# Interface edits in a nanobody directed at an ANR family regulator

The target was an ANR family transcriptional regulator from Pasteurellaceae, or possibly one domain of it. The site comprised its C-terminal helix and tail, together with the end of an earlier helix and the adjoining turn. All structures and outcomes were computed, and none was tested experimentally.

Target sequence: MNKNINNFNRFKYYSEQAAKNERCGELQDAKEQWAIAELNAPGVKNREWCKYRAKFCERVLSKPF

Starting nanobody: DVQLVESGGGSVQAGGSLRLSCAASGKGFTILKMGWFRQAPGKEREGVAAGLASDGRTYYADSVKGRFTVSLDNAENTVYLQMNSLKPEDTALYYCAAIVTLSSGGYTTDFYQYWGQGTQVTVSS

Backbone model:
Amino acid sequence: MNKNINNFNRFKYYSEQAAKNERCGELQDAKEQWAIAELNAPGVKNREWCKYRAKFCERVLSKPF
Amino acid sequence: DVQLVESGGGSVQAGGSLRLSCAASGKGFTILKMGWFRQAPGKEREGVAAGLASDGRTYYADSVKGRFTVSLDNAENTVYLQMNSLKPEDTALYYCAAIVTLSSGGYTTDFYQYWGQGTQVTVSS
């Protein structure tokens, strides 16, 4: 197991921050972080999930009802 | 689970005012958006007004813009609807609804999942 705490995993960092912000109701930040996580996703499933969550955040932000 | 309870409905003359409130209670949720919907006899339910919890952004149906004001108190998980210059056409059963995220880790849809029982507003001419 890699114990180097300076090893930056962009996908893990941004997807975890996006999920945290989503759960806290900070949807603009969450949307932006899901988009960054998507760009760094290690595979198709993770990329599609990030895209889907970003779209959820955007719909709540923009959809009146 | 989340429970929504509306209050403040009643009867009023045209031109009058009413204020509705709706409190969300329960455990393990965070409000993302709360809104008001209404359904008049013989009509489909329609959106009236909503408030976004994160930045206080508000949304209104064109038919109520300028007359109704929605506000969301994040600390109390409570949404209000101030209804001024009421018209007979505003007569309807008014429902509170919420979009939430659940602390249990479930990801919700962008649809309003939780609904109150409704409060009647009657505007007579």
């Amino acid at each position: 197991m890699n114990k180097n705490i300076n090893n930056f995993n962009r996908f893990k960092y941004y997807s975890e921050q996006a999920a945290k912000n989503e759960r806290c109701g900070e949807l603009q930040d969450a949307k932006e972080q899901w988009a960054i996580a998507e760009l760094n996703a290690p595979g198709v499933k993770n990329r599609e999930w990030c895209k889907y969550r970003a779209k959820f955040c955007e719909r709540v932000l923009s959809k009146p009802f | 689970d989340v429970q929504l309870v509306e209050s403040g409905g009643g009867s009023v003359q045209a031109g009058g005012s009413l204020r509705l409130s709706c409190a969300a209670s329960g455990k393990g949720f965070t409000i993302l958006k709360m809104g008001w919907f209404r359904q008049a006899p013989g009509k489909e339910r329609e959106g009236v007004a909503a408030g976004l919890a994160s930045d206080g952004r508000t949304y209104y149906a064109d038919s109520v813009k300028g007359r109704f004001t929605v506000s969301l108190d994040n600390a109390e998980n409570t949404v209000y609807l101030q209804m001024n210059s009421l018209k007979p056409e505003d007569t309807a059963l008014y429902y509170c609804a919420a979009i939430v995220t659940l602390s249990s880790g479930g990801y919700t849809t962008d649809f309003y999942q939780y609904w109150g029982q409704g409060t009647q507003v009657t505007v007579s001419s």

Residues were numbered sequentially along each chain, not by an antibody scheme. Each mutant was compared with the parent sequence, meaning the best design up to that point.

## 1. L32M/S54T

Where L32M/S54T was made, predicted affinity slipped. Binder Leu32 in CDR1 had rested against target Gly25, Leu27 and Phe56, whereas methionine reached only Leu27. In CDR2, Thr54 met target Gly25, which serine had only grazed. Losing the branched leucine's fit was a plausible cause, although the edits were not separated.

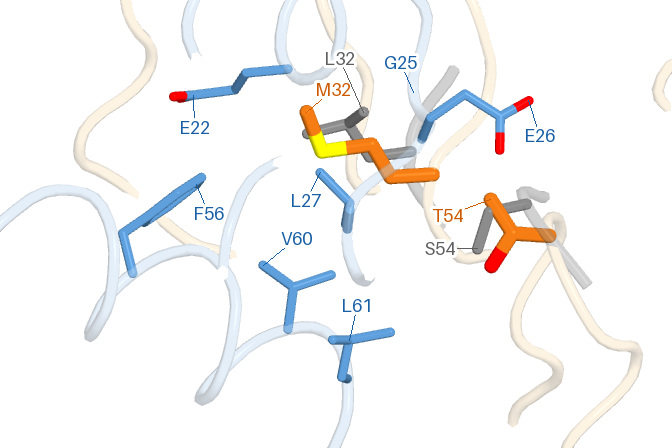
L32M/S54T near target Gly25, Leu27 and Phe56, with old side chains gray, new ones orange and target residues blue. Throughout, dashed lines are the polar contacts of just the one model drawn; some don't hold up in repeat predictions, and the text doesn't count them.

## 2. Y112H

Adding Y112H was predicted to weaken binding. Binder Tyr112 in CDR3 had lain against the target's terminal Phe65, but histidine could not be placed reliably. Its smaller, more polar ring was probably a poorer partner for phenylalanine.

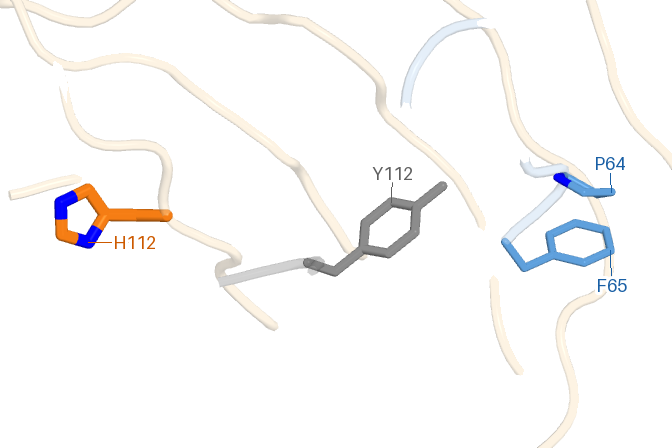
Y112H laid onto the parent's pose, beside target Pro64 and Phe65.

## 3. Y112F

Y112F was judged neutral for predicted binding and was not retained. Binder Phe112 kept the contact with target Phe65, suggesting that the six-membered ring mattered and the tyrosine hydroxyl was dispensable.

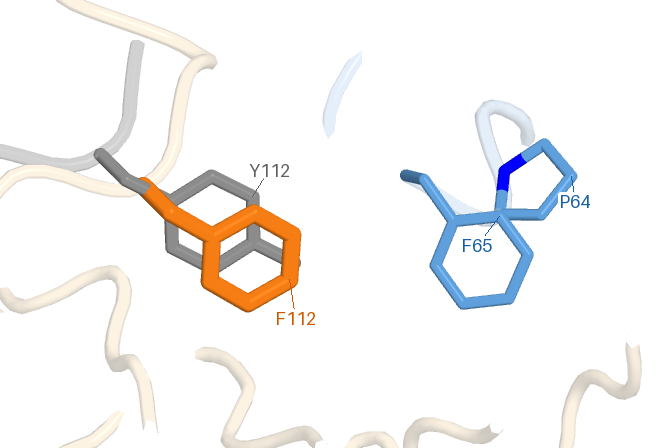
Y112F beside target Pro64 and Phe65.

## 4. D110E

The D110E mutant gripped the target about as tightly in the prediction and was set aside. Binder Asp110 in CDR3 had contacted target Phe56 and formed a salt bridge with Arg59; the longer glutamate merely brushed Phe56. Binder Phe111 gained contacts with target Arg59, Val60 and Phe65, possibly compensating.

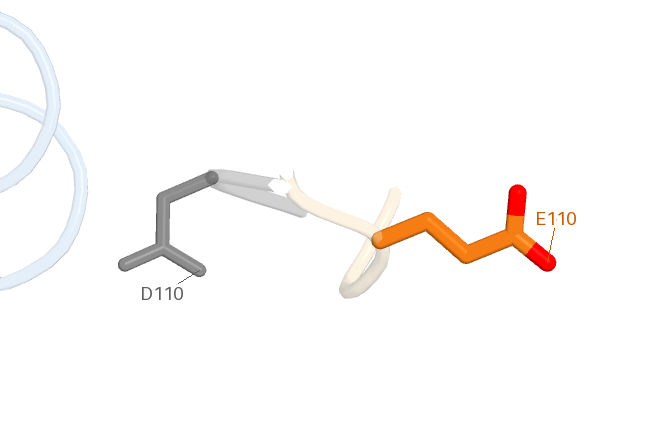
D110E, with the parent laid onto the new pose and no target residue near enough to draw.

## 5. L32F/S54K/T101D/Y112L

With L32F/S54K/T101D/Y112L, predicted engagement was impaired. None of the new residues could be positioned with confidence. The edits replaced the binder's partners for target Leu27 and Phe56 (Leu32), Arg23 (Thr101) and Phe65 (Tyr112), and put a charge at position 54, so no single cause could be assigned.

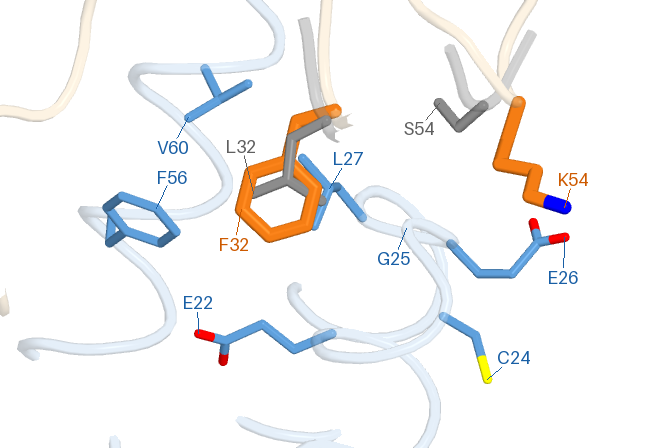
The L32F/S54K edits near target Gly25, Leu27 and Phe56.

## 6. R57K/D110N

Where R57K/D110N was made, predicted affinity was preserved, and the parent sequence stayed. Binder Arg57 in CDR2 had hydrogen-bonded to the target Leu61 backbone, and Asp110 had paired with Arg59; neither replacement held a lasting contact. Binder Phe111 again settled against target Arg59, Val60 and Phe65, perhaps substituting nonpolar contact for the lost polar links.

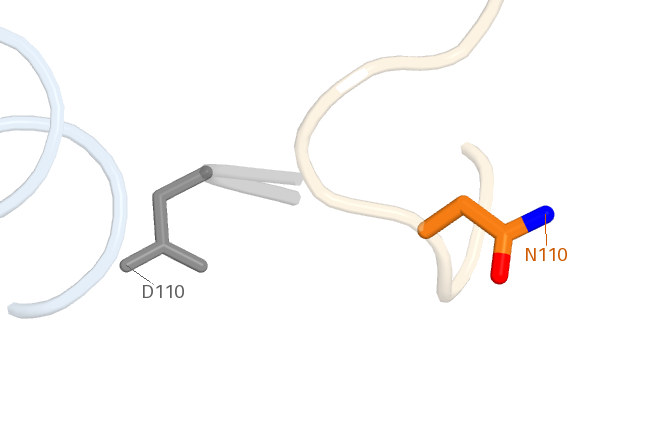
D110N, with the parent laid onto the new pose and no target residue within drawing range.

## 7. L52F/S54F

Adding L52F/S54F was expected to weaken binding. Binder Leu52 in CDR2 had covered target Val60 and Leu61. Phe54 took over that patch, while Phe52 met target Lys63. Binder Thr101 replaced Thr30 in hydrogen-bonding to the target Arg23 backbone, and Leu32 left target Phe56. The added bulk may have unsettled neighboring CDR1.

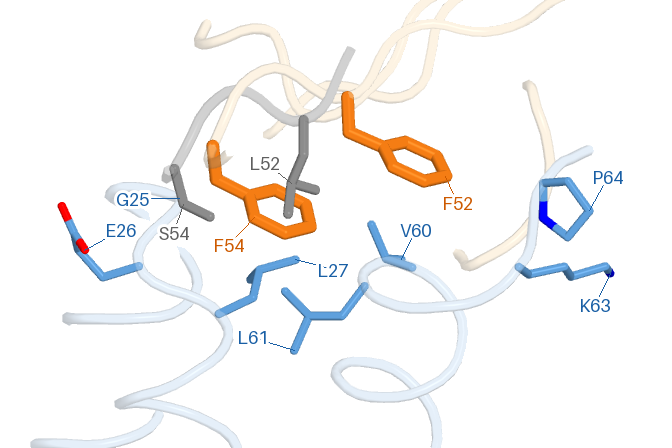
L52F/S54F near target Val60, Leu61 and Lys63.

## 8. S54Y/Y112H

S54Y/Y112H was judged a large loss for predicted binding. Neither new residue had a dependable placement. Because Y112H alone had cost less, tyrosine probably added a penalty, perhaps by crowding target Gly25 to Leu27, which binder Ser54 had only skimmed.

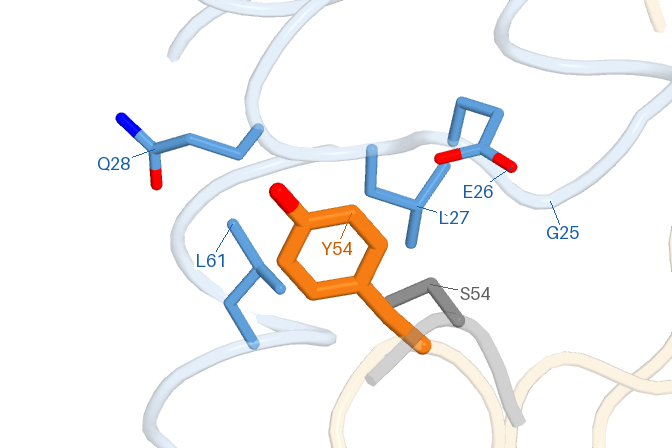
S54Y near target Gly25, Glu26, Leu27 and Leu61.

## 9. L52F

The L52F mutant gripped the target less tightly in the prediction. Binder Phe52 still contacted target Val60 and Leu61, but the CDR1 losses of mutant 7 recurred, as did the new Thr101 hydrogen bond. The larger ring was therefore sufficient to disturb contacts elsewhere, even while keeping its own.

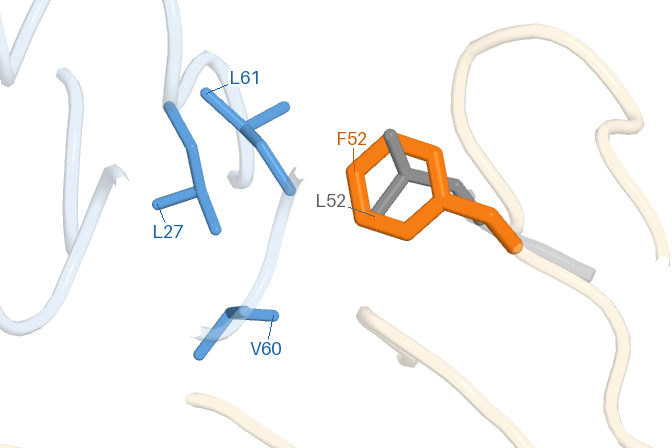
L52F near target Leu27, Val60 and Leu61.

## 10. Y107R/Y112H

With Y107R/Y112H, modelled engagement was impaired. Binder Tyr107 in CDR3 had lain against target Trp49 and Arg53, and neither Arg107 nor His112 found a stable partner. The pose shifted, and binder Leu32 and Asp110 both left target Phe56. Arginine might have been repelled by target Arg53, but Y112H was already unfavorable alone.

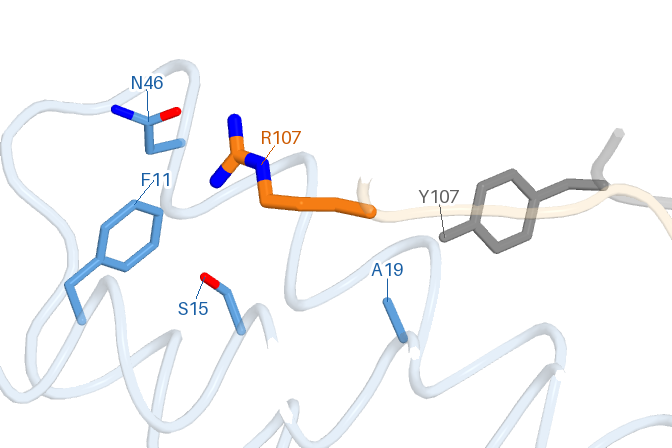
Y107R, with the parent laid onto the new pose, near target Phe11, Ser15, Ala19 and Asn46.

## 11. K33V

Where K33V was made, computed affinity held steady, and the edit was not kept. Binder Lys33 in CDR1 had rested on target Val60 and hydrogen-bonded to the Val60 and Lys63 backbones. Valine instead contacted target Pro64, and binder Ser54 gained a hydrogen bond to the target Gly25 backbone. These gains may have offset the losses, which included the Thr30 bond to target Arg23.

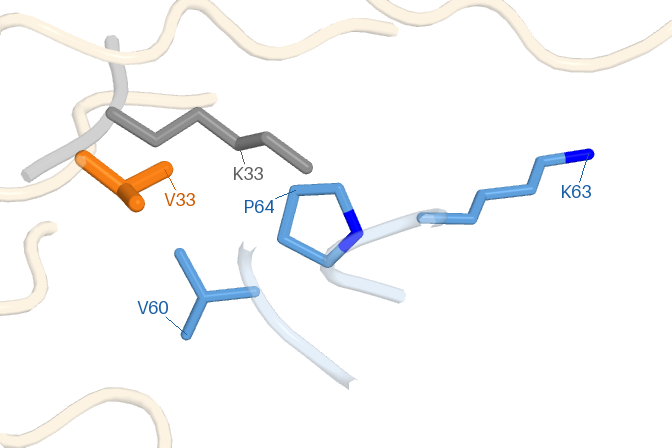
K33V near target Val60, Lys63 and Pro64.

## 12. T101S

Adding T101S was predicted to tighten binding, and this mutant became the parent sequence. Serine, one methyl group smaller, kept this CDR3 position against target Arg23. Binder Asp110 lost its contacts with target Phe56 and Arg59, while Phe111 met Arg59, Val60 and Lys63. Similar exchanges had been neutral earlier, so the contacts did not explain the gain.

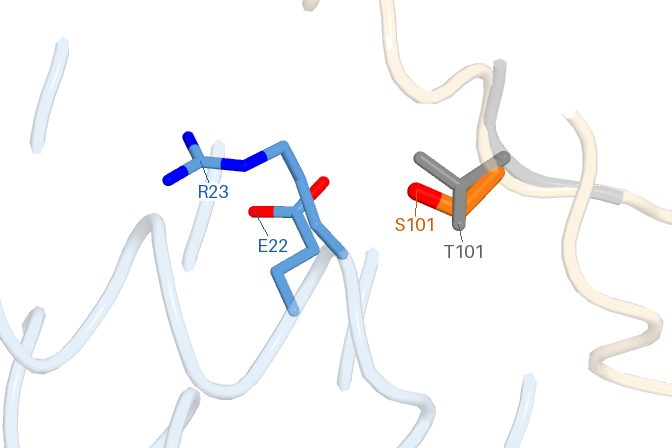
T101S beside target Glu22 and Arg23.

## 13. L52V/T108S

L52V/T108S was judged a gain for predicted binding and was carried forward. In the current parent, binder Leu52 only grazed target Val60 and Leu61, and Thr108 in CDR3 only grazed Tyr52. Val52 settled on target Leu61, while Ser108 contacted Phe56 and hydrogen-bonded through its backbone to Arg53. Binder Tyr59 added a bond to the target Ser62 backbone, although Phe111 left Arg59 and Val60. Smaller side chains may have let both loops seat better, but neither edit was tried alone.

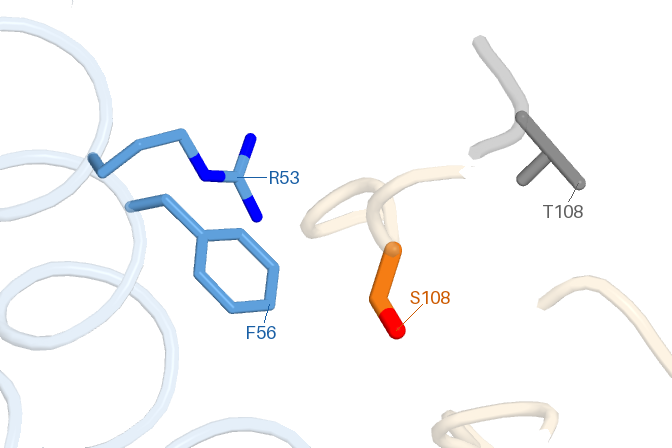
T108S, with the parent laid onto the new pose, near target Arg53 and Phe56.

## 14. D55T/T109D

The D55T/T109D mutant was predicted to grip about as tightly and was not adopted. Binder position 55 in CDR2 remained marginal to target Leu61. In CDR3, Asp109 hydrogen-bonded to target Tyr52, whereas threonine had only brushed Phe56. Binder Arg57 lost its hold on target Leu61, possibly cancelling the benefit.

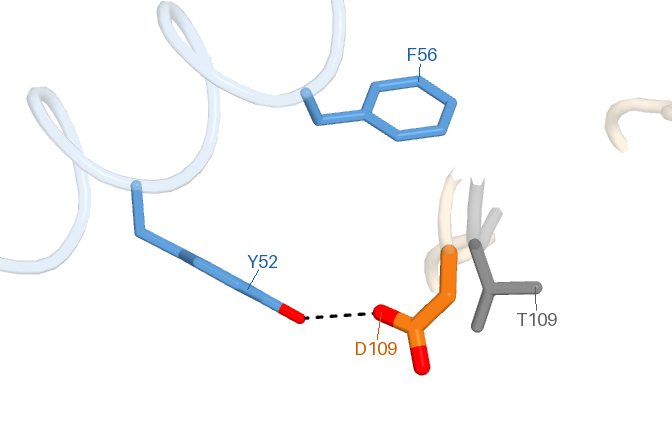
T109D near target Tyr52 and Phe56.

## 15. K33S

With K33S, expected engagement was impaired. Serine scarcely reached target Val60 and Pro64 and made neither of lysine's hydrogen bonds. Binder Ser101 and Ser108 lost their bonds to target Arg23 and Arg53, despite new contacts from Ala50 and Tyr59 at the target's tail. Since valine had been tolerated in an earlier parent, serine may have lacked the necessary hydrocarbon bulk.

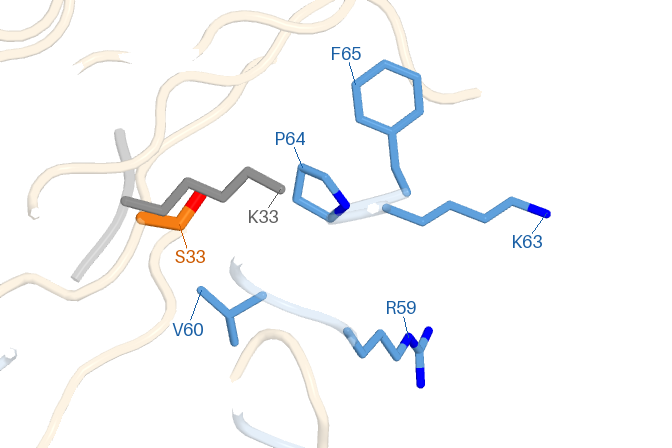
K33S near target Val60, Lys63, Pro64 and Phe65.

## 16. A50V/D55T/T109D/Q113K

Where A50V/D55T/T109D/Q113K was made, predicted affinity climbed, and all four edits were kept. Binder Val50 in CDR2 pressed against target Phe65, which alanine had only skimmed in the parent. Binder Lys33 gained a bond to the Phe65 backbone, while Phe37 left that residue and Arg57 left target Leu61. Thr55 and Asp109 were peripheral, and position 113 in CDR3 had no persistent contact before or after. As D55T/T109D had been neutral, better filling by Val50 was the likeliest explanation, though it was not isolated.

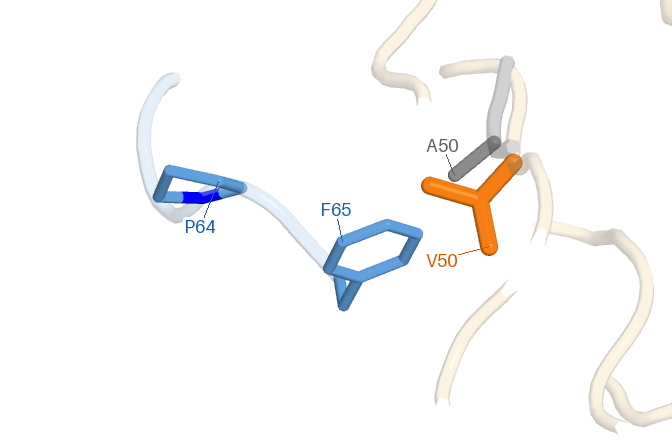
A50V beside target Pro64 and Phe65.

## Final design and requirements of the site

The best design was mutant 16, carrying A50V/L52V/D55T/T101S/T108S/T109D/Q113K. Its predicted binding was far better than that of the starting nanobody, and its interface was modelled with confidence.

Final sequence: DVQLVESGGGSVQAGGSLRLSCAASGKGFTILKMGWFRQAPGKEREGVAVGVASTGRTYYADSVKGRFTVSLDNAENTVYLQMNSLKPEDTALYYCAAIVSLSSGGYSDDFYKYWGQGTQVTVSS

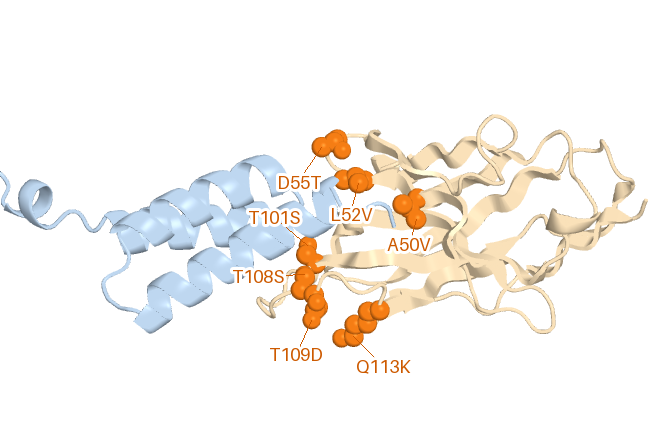
The final complex, with the target pale blue, the binder pale orange and side chains differing from the start as orange spheres.

The predictions favored compact aliphatic side chains on the target's nonpolar patches: binder Leu32 against target Leu27 and Phe56, Val52 against Leu61, and Val50 against Phe65. Target Phe65 also suited tyrosine or phenylalanine at binder position 112, while binder Tyr107 covered target Trp49 and Arg53.

Exposed target backbone supplied most of the polar anchoring. Binder Thr30 and Ser101 bonded to target Arg23, Lys33 to Val60, Lys63 and Phe65, and Tyr59 to Leu61 and Ser62. Serine was favored at binder position 101 and, together with Val52, at 108. Binder Asp110 formed salt bridges with target Arg59 and Lys63 in the final model, although earlier mutants had tolerated its replacement.

The predictions disfavored phenylalanine at binder position 52, histidine at 112 and serine at 33. Replacing Leu32 or Tyr107 and enlarging Ser54 also accompanied weaker predicted binding, but only in combination with other edits.